Mutating an antibody Fv against a GCN5-like N-acetyltransferase

The target was a GCN5-like N-acetyltransferase: MIVIQSPRLQLSQFQMRDAQEVFGCITPAIARFMPWEPPSWSEYVTRCEKRVQAPEPNKFSFVVRRLDNRECLGMASLEDADSVSPVLGLWLKESAHGQGFGREVVAALVEWGHATLGKGSFIYPVAIQNIASRRIAENLHGEIIGNRTNPKYDSVVYRIPFYESPNSQFS

The starting Fv, with its heavy chain (HC) and light chain (LC) each numbered sequentially: VH: QVQLKESGPGLVAPSQSLSITCTVSGFSLTDYVINWVRQPPEKGLEWLGMILPLGSQLYNSALKSRLSITKDNSKSQVFLKMNSLQTDDTARYYCAMDEDDRGLGYWGQGTLVTVSA VL: NIMMTQSPSSLAVSAGEKVTMSCKSSQSLLLISKGKNYLAWYQQKPGQSPKLLIYWASNRESGVPDRFTGSGSGTDFTLTINSVQTEDLAVYYCHQSLGEPTFGGGTKLEIK

Predicted starting complex, target first:
């Protein structure tokens, strides 16, 4: 089981025992900028079981938890891990916003993807109106490389490079 | 025709374990979720947990340290186990199925379990 | 967990009368993506298992008499029995399945 640790957070590979807490984090406000709609409990747990029992190749899904109290904050993902630039996904529950957690998650995923998968850059699609997520990408040296349109919202597509931290210990 | 039937021990001593079998017919356990619900005498209904088509289990968070749900697809049986019984675990225990995300449309008759010295 | 509150806890009426009972949830049961309220009503007659009456707030289960009507949306739901029959003596439970399943405390209906 893959575990990624950051200063305040732990990202661990999703398991069925996480389903209830993660489901409790989902709201319409969170889903507004995500490519999915909030499911019913029955739909959610059935989908989770299928994903756990038959995992998609090259996709990593992580539960985001606080280190200090184990509180579930949301989910993060890295998809298309066999591509030149894997695709990042992130959502955090509303009460976890505005505390720098989103940036910390993305930074930890980028570092892990570089160290473990050998990747030098990562794709981060963000709804145009999701200002907070856009700032995360920009603060991590992300550059806009295109746009995407989907039925729910329009996105800008960032490429976030691996950025070696001055205090990094990986070597 | 969908049917569910519970079979349990009747009387159990405190601190012991409970085992109940739900036998189903008219559908495959590989296609449907089975839920467990209990009802203490003269009280309301409490959801205990579920077992999913591929065998994953989810439990009522207040009780999950004491519960275990398993199944045998080839025998069409689902098993509920509960540890460390106390007198307030006295209840009628039901298995039930939600066919189409509507609610629990199919129920067994329930089996009464009395926890008494 | 989504808390479910039913009222009244009990009531007694004469056969032929109209009965209304309430179920309130601590958060909306409307799943916008499906356009459905994940609220069900059950009837439990003495000595029997619960029987599903109403699903998705207002749909009658097959075989349920048309005197039973479910209504409401969001957090406020009502079960109405338009002309109570003697066989309607039961406890009625609401139940939500939008999240981890929870039941209301029940409304006991007695016939005078």
């Amino acid at each position: 089981m893959i575990v990624i640790q950051s200063p305040r957070l732990q990202l661990s590979q999703f398991q069925m025992r996480d389903a209830q807490e993660v489901f409790g984090c989902i709201t319409p406000a969170i889903a507004r900028f995500m490519p999915w709609e909030p499911p019913s409990w029955s739909e959610y747990v059935t989908r989770c079981e299928k994903r756990v029992q038959a995992p998609e190749p090259n996709k990593f899904s992580f539960v985001v938890r606080r280190l200090d109290n184990r509180e579930c904050l949301g989910m993060a993902s890295l998809e298309d891990a066999d591509s030149v630039s894997p695709v990042l996904g992130l959502w955090l529950k509303e009460s976890a916003h505005g505390q720098g957690f989103g940036r910390e998650v993305v930074a930890a995923l980028v570092e892990w993807g570089h160290a473990t998968l050998g990747k030098g850059s990562f794709i981060y699609p963000v709804a145009i109106q999701n200002i907070a997520s856009r700032r995360i990408a920009e603060n991590l040296h992300g550059e806009i490389i295109g746009n995407r349109t989907n039925p729910k919202y329009d996105s800008v597509v960032y490429r976030i490079p691996f950025y070696e931290s001055p205090n990094s210990q990986f070597s | 025709q969908v049917q569910l039937k519970e079979s349990g021990p009747g009387l159990v001593a405190p601190s012991q374990s409970l085992s109940i079998t739900c036998t189903v017919s008219g559908f495959s356990l590989t296609d449907y979720v089975i839920n467990w619900v209990r009802q203490p005498p003269e009280k309301g209904l409490e959801w205990l947990g579920m077992i999913l088509p591929l065998g994953s289990q989810l439990y009522n968070s207040a009780l999950k340290s004491r519960l275990s749900i398993t199944k045998d697809n080839s025998k069409s049986q689902v098993f509920l186990k509960m540890n460390s019984l106390q007198t307030d675990d006295t209840a009628r225990y039901y298995c039930a199925m939600d066919e189409d995300d509507r609610g629990l449309g199919y129920w067994g008759q329930g089996t009464l379990v009395t926890v008494s010295a | 967990n989504i808390m479910m509150t039913q009222s009244p806890s009990s009531l007694a009426v004469s056969a032929g009368e109209k009965v209304t009972m309430s179920c309130k949830s601590s958060q909306s049961l409307l799943l916008i993506s499906k356009g459905k309220n994940y609220l069900a009503w059950y009837q439990q007659k003495p000595g029997q298992s619960p029987k599903l009456l109403i699903y998705w707030a207002s749909n009658r289960e097959s075989g349920v008499p048309d005197r039973f009507t479910g209504s409401g949306s969001g957090t406020d739901f009502t079960l109405t029995i338009n002309s109570v029959q003697t066989e309607d003596l039961a406890v009625y439970y609401c139940h939500q399945s939008l999240g981890e399943p929870t039941f209301g405390g029940g409304t006991k209906l007695e016939i005078k």

All structures and effects on binding were computed rather than measured, so they may be mistaken.

1. The first mutant, HC Ser56→Thr in CDR-H2 with LC Gly99→Glu in CDR-L3, was predicted to be strongly deleterious against the starting design, our initial reference. Threonine kept serine's packing on target Met16 and Glu49 and its hydrogen bonds to Glu49, and added one to target Gln53. The glutamate, like the glycine, only grazed target Phe23 and Trp41. These contacts did not explain the drop.

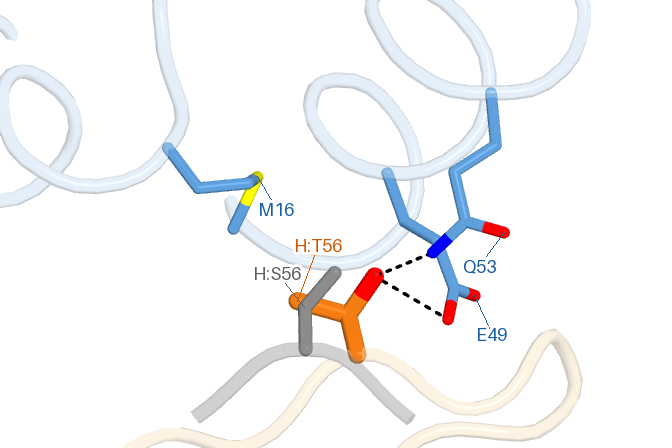
HC Ser56→Thr beside target Met16, Glu49 and Gln53, with the old side chain gray, the new one orange and the target's residues blue. Each close-up shows one of several predicted models, with close polar atoms joined by dashes; the text counts only contacts that most of the models share.

2. LC Tyr38→Phe in CDR-L1 and LC Leu98→Phe in CDR-L3 were together expected to hurt badly. In the reference, the tyrosine rested against target Ser40, and the leucine made a backbone-to-backbone hydrogen bond with target Trp41. The mutant could not be placed reliably on the target, so the cost of the missing hydroxyl could not be separated from that of the added ring.

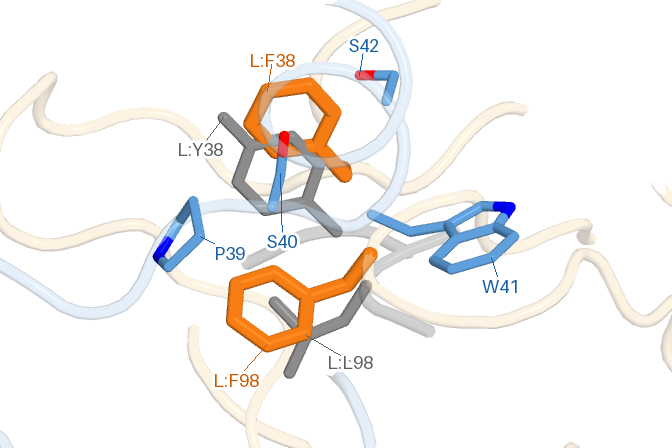
LC Tyr38→Phe and LC Leu98→Phe with target Pro39, Ser40, Trp41 and Ser42.

3. On its own, HC Leu58→Phe in CDR-H2 was predicted to be neutral, and the reference stayed. Leucine lay on a hydrophobic patch of target Met16, Trp41 and Val45. Phenylalanine kept all three and reached target Ala19. Elsewhere, LC Leu98 gained packing on target Ser40 while LC Pro101 lost its contact with target Trp41, so gains and losses may have cancelled.

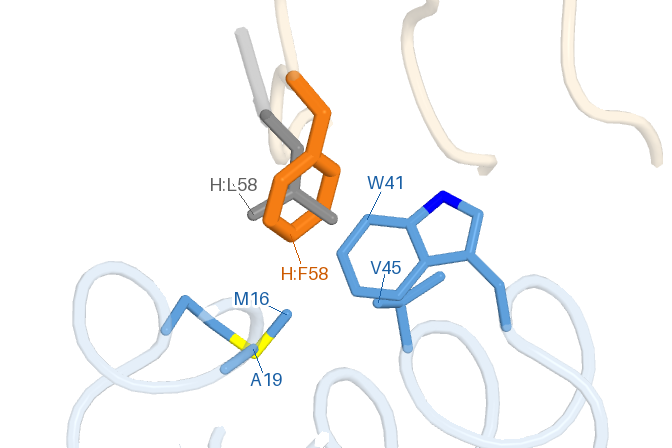
HC Leu58→Phe among target Met16, Ala19, Trp41 and Val45.

4. Next came HC Pro53→Ala in CDR-H2 with HC Asp101→Lys in CDR-H3, a pair predicted to be highly deleterious. HC position 53 hardly touched target Glu49 before or after. Aspartate had hydrogen-bonded to target Ser40, whereas lysine merely brushed target Ser42 and Glu43, forming no salt bridge despite its positive charge. The lost hydrogen bond was a plausible cause, though the alanine may have contributed.

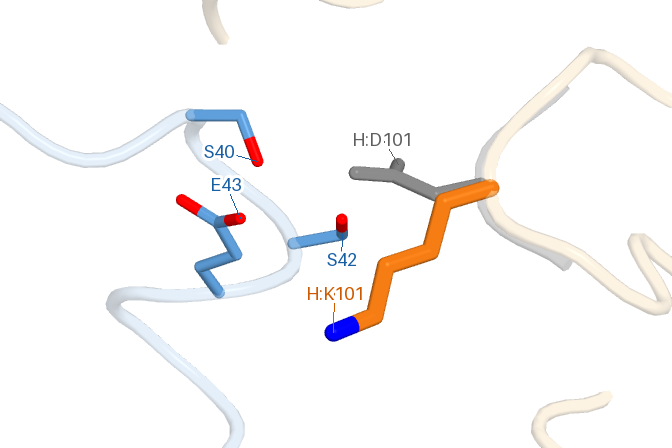
HC Asp101→Lys near target Ser40, Ser42 and Glu43.

5. Two CDR-H2 mutations, HC Leu52→His and HC Ser56→Val, were expected to hurt severely. The leucine had packed against target Val45 and Glu49, and the serine's hydroxyl had bonded to that same glutamate. No dependable pose emerged for the mutant. Histidine brought polarity to a largely greasy contact and valine removed a hydrogen-bond donor, and either could have been responsible.

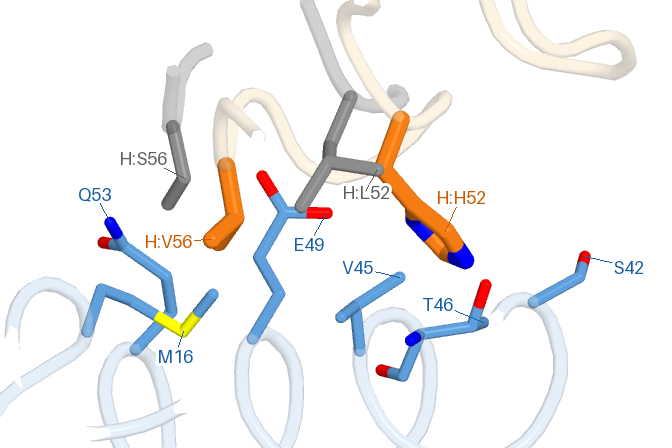
HC Leu52→His and HC Ser56→Val, laid onto the reference pose, with target residues including Met16, Val45 and Glu49.

6. The combination of HC Gly55→Leu and HC Tyr59→Leu, both in CDR-H2, was predicted to be deleterious. The backbone at HC position 55 still bonded to target Glu49. The tyrosine's faint contact with target Gln20 vanished, and Gln20 exchanged its hydrogen bond with LC Glu100 for one with LC Asn1. Glycine allows backbone angles that leucine resists, so loop strain was one possible explanation.

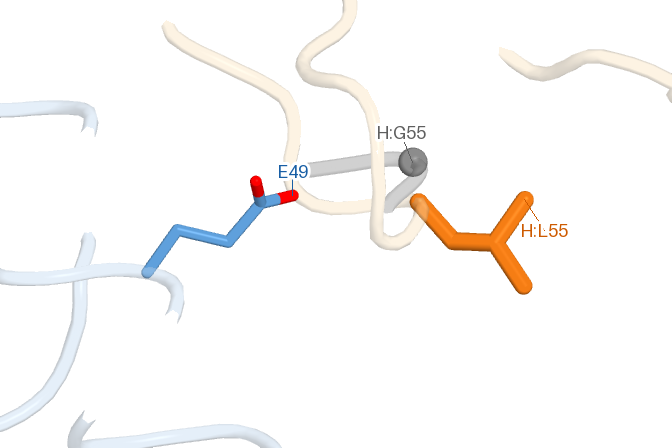
HC Gly55→Leu next to target Glu49.

7. HC Pro53→Ser with HC Asp101→Glu was predicted to be beneficial, and this mutant became the reference. Serine, like proline, scarcely met target Glu49. Glutamate, one methylene longer than aspartate, kept the hydrogen bond to target Ser40 and also packed against Ser42, although it sat near the like charge of target Glu43. HC Leu58 gained contact with target Gln20 and LC Leu98 with target Ser40, while LC Leu31 left target Pro38. The extra reach may have outweighed the repulsion, but neither mutation was tested alone.

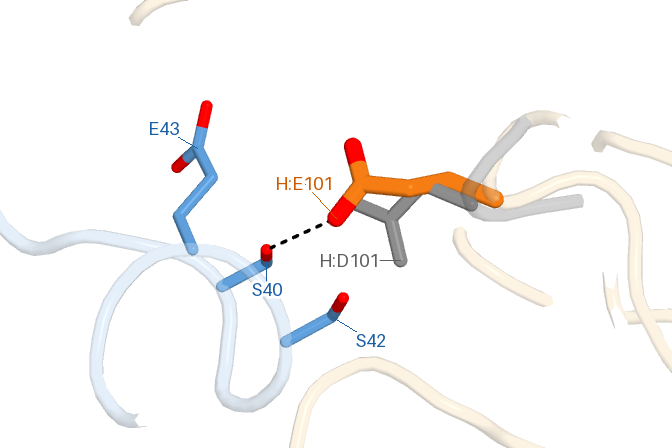
HC Asp101→Glu with target Ser40, Ser42 and Glu43.

8. A single CDR-H2 mutation, HC Gln57→Pro, was expected to help and was carried forward. Neither residue made a lasting contact with the target, so the contacts offered no explanation. Because proline restricts the backbone, it may have steadied the loop between two residues that did engage the target, HC Ser56 and HC Leu58.

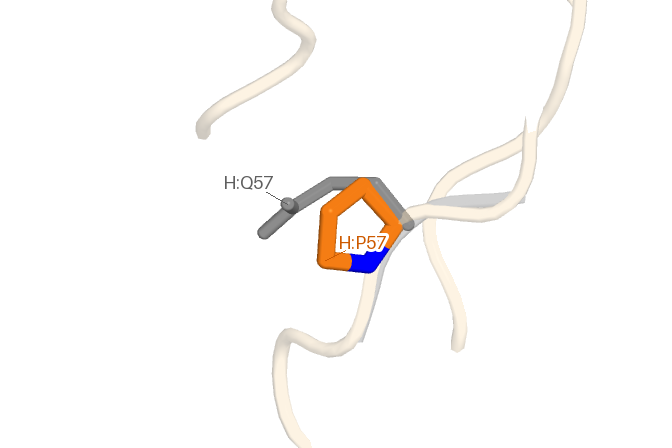
HC Gln57→Pro, with no target residue close enough to be drawn.

9. HC Leu58→Phe was then tried on the updated reference, and here it was predicted to be deleterious. The ring again touched target Met16, Ala19, Trp41 and Val45. This time, however, the mutation cost both leucine's packing on target Gln20 and a hydrogen bond from the HC Tyr59 backbone to that residue. A previously neutral mutation may thus have become costly because the new background had more to lose.

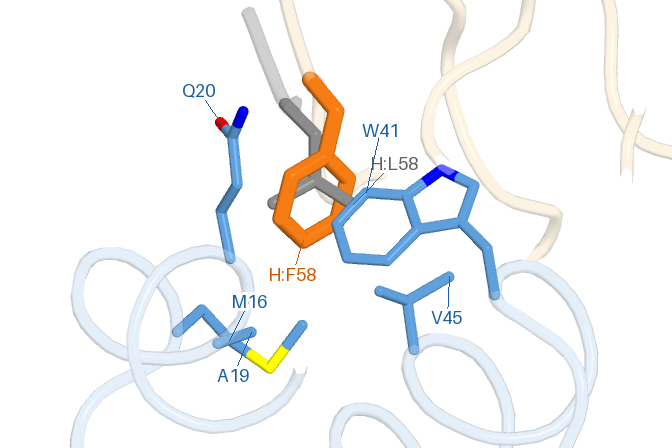
HC Leu58→Phe among target Met16, Ala19, Gln20, Trp41 and Val45.

10. At the same position, HC Leu58→Trp was expected to hurt a great deal. Tryptophan touched target Met16, Ala19 and Trp41 but gave up Gln20 and Val45. HC Ser56 came off target Met16, HC Glu101 came off target Ser42, and the HC Tyr59 bond to target Gln20 broke. New hydrogen bonds, from HC Ser56 to target Gln53 and from LC Ser33 to the backbone of target Pro38, apparently did not compensate. The indole seemed too bulky to fit without disturbing the wider interface.

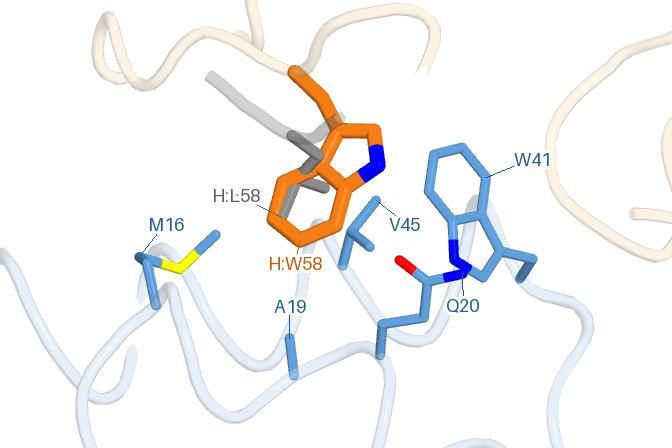
HC Leu58→Trp with target Met16, Ala19, Gln20, Trp41 and Val45.

11. The CDR-H2 pair HC Leu54→His and HC Ser56→Asn was predicted to be deleterious. Leucine had lain across target Glu49, Lys50 and Gln53; histidine added a hydrogen bond to Glu49 but lost Lys50. Asparagine reproduced serine's contacts with target Met16 and Glu49. A new polar bond must repay the cost of shedding water, and this one may not have made up for the lost packing, although the asparagine could also have been at fault.

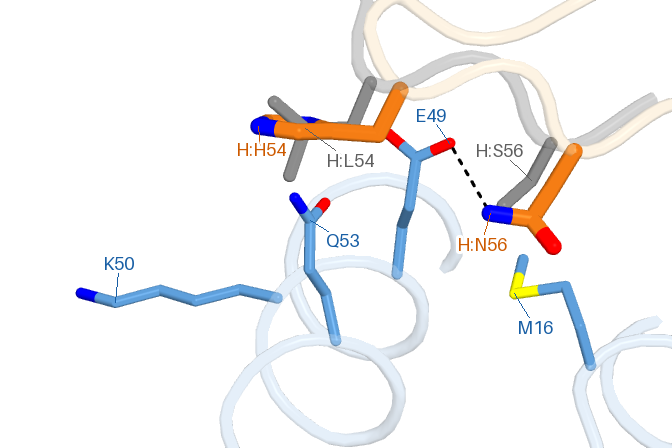
HC Leu54→His and HC Ser56→Asn beside target Met16, Glu49, Lys50 and Gln53.

12. Combining HC Leu52→Tyr with HC Glu101→Gly was expected to hurt greatly. In the reference, the leucine met target Val45 and Glu49, and the glutamate engaged target Ser40 and Ser42. The mutant's placement was too uncertain to interpret. Tyrosine may have crowded the target helix, while glycine left no side chain to reach the two serines.

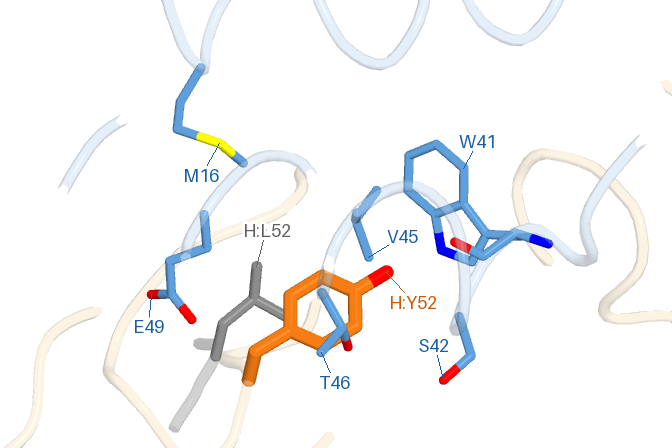
HC Leu52→Tyr, laid onto the reference pose, with target residues including Trp41, Val45 and Glu49.

13. HC Leu52→Tyr appeared again, now with LC Glu100→His in CDR-L3, and the pair was predicted to be deleterious. The Fv adopted a different pose. Tyrosine lay against target Arg47 instead of Val45 and Glu49, and histidine met target Glu56, whereas the glutamate had bonded to target Gln20. Every mutant that replaced HC Leu52 had failed to reproduce the reference pose, which suggested an anchoring role, though each carried a second mutation.

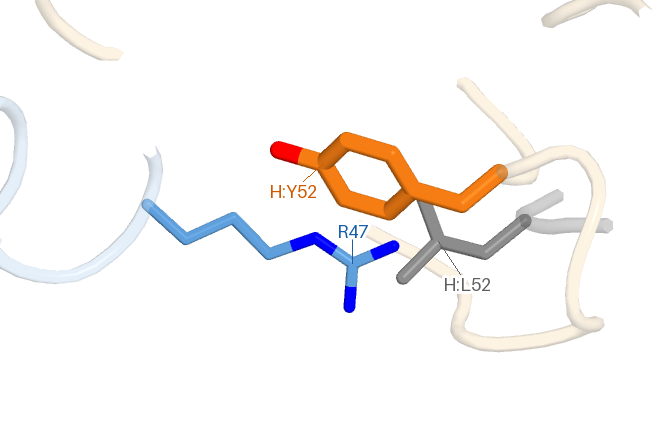
HC Leu52→Tyr near target Arg47, with the old binder laid onto the new pose.

14. HC Tyr32→Asn in CDR-H1 with LC Glu100→Pro was expected to help, and both mutations were kept. HC position 32 had no stable target contact in either form. Proline traded glutamate's hydrogen bond to target Gln20 for packing against Gln20, Phe23 and Trp41. Meanwhile, HC Leu58 and HC Tyr59 lost their contacts with target Gln20, and LC Pro101 left target Trp41. Proline rings sit well against aromatic side chains, which may explain the gain, but a contribution from the asparagine could not be excluded.

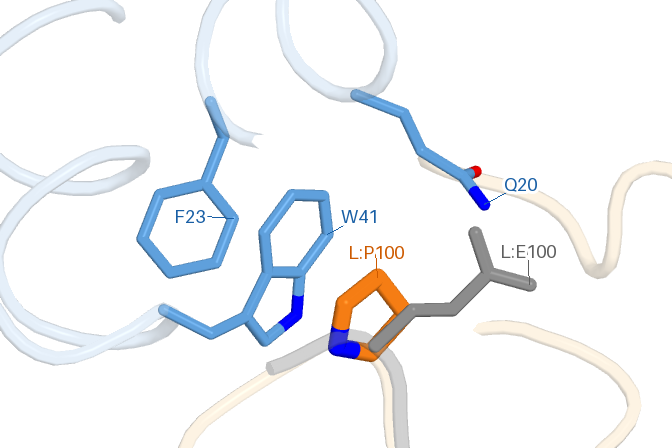
LC Glu100→Pro against target Gln20, Phe23 and Trp41.

That last mutant was the best design overall, with a confidently modelled interface. It carried HC Tyr32→Asn, HC Pro53→Ser, HC Gln57→Pro, HC Asp101→Glu and LC Glu100→Pro, which together were predicted to be strongly beneficial relative to the start.

Its sequence was: VH: QVQLKESGPGLVAPSQSLSITCTVSGFSLTDNVINWVRQPPEKGLEWLGMILSLGSPLYNSALKSRLSITKDNSKSQVFLKMNSLQTDDTARYYCAMDEDERGLGYWGQGTLVTVSA VL: NIMMTQSPSSLAVSAGEKVTMSCKSSQSLLLISKGKNYLAWYQQKPGQSPKLLIYWASNRESGVPDRFTGSGSGTDFTLTINSVQTEDLAVYYCHQSLGPPTFGGGTKLEIK

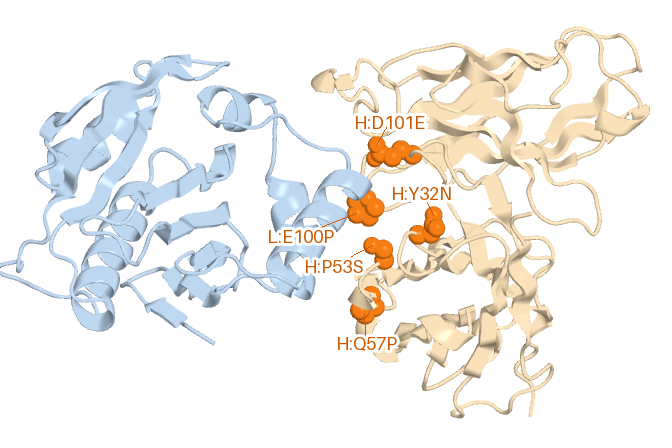
The whole final complex, with the target pale blue, the binder pale orange and the side chains that differ from the start as orange spheres.

What, then, did this target want from a binder? Along its helix from Val45 to Gln53, and over neighbouring Met16 and Trp41, the predictions favored medium-sized aliphatic side chains: HC Leu52, Leu54 and Leu58. Target Glu49 was held by the backbone of HC residues 54 to 56 and by the hydroxyl of HC Ser56. The preferred loop kept glycine at HC position 55 and had proline at 57, the only beneficial mutation tested in isolation.

Around target Ser40 to Glu43, the predictions favored a long hydrogen-bond acceptor, HC Glu101, which arrived together with HC Ser53. LC Lys34 formed a salt bridge with target Glu43, LC Leu31 and LC Tyr38 packed against target Ser40, and the LC Leu98 backbone paired with that of target Trp41. Facing target Gln20, Phe23 and Trp41, the favored design offered a compact nonpolar ring, LC Pro100, which arrived together with HC Asn32.

The clearest thing to avoid was aromatic bulk at HC position 58, especially tryptophan. With less certainty, because the mutations came in pairs, the predictions also disfavored replacing HC Leu52, Leu54, Gly55 or Ser56, putting lysine or glycine at HC position 101, and putting phenylalanines at LC positions 38 and 98. An extra hydrogen bond or a nearby opposite charge was not, by itself, enough to improve predicted binding.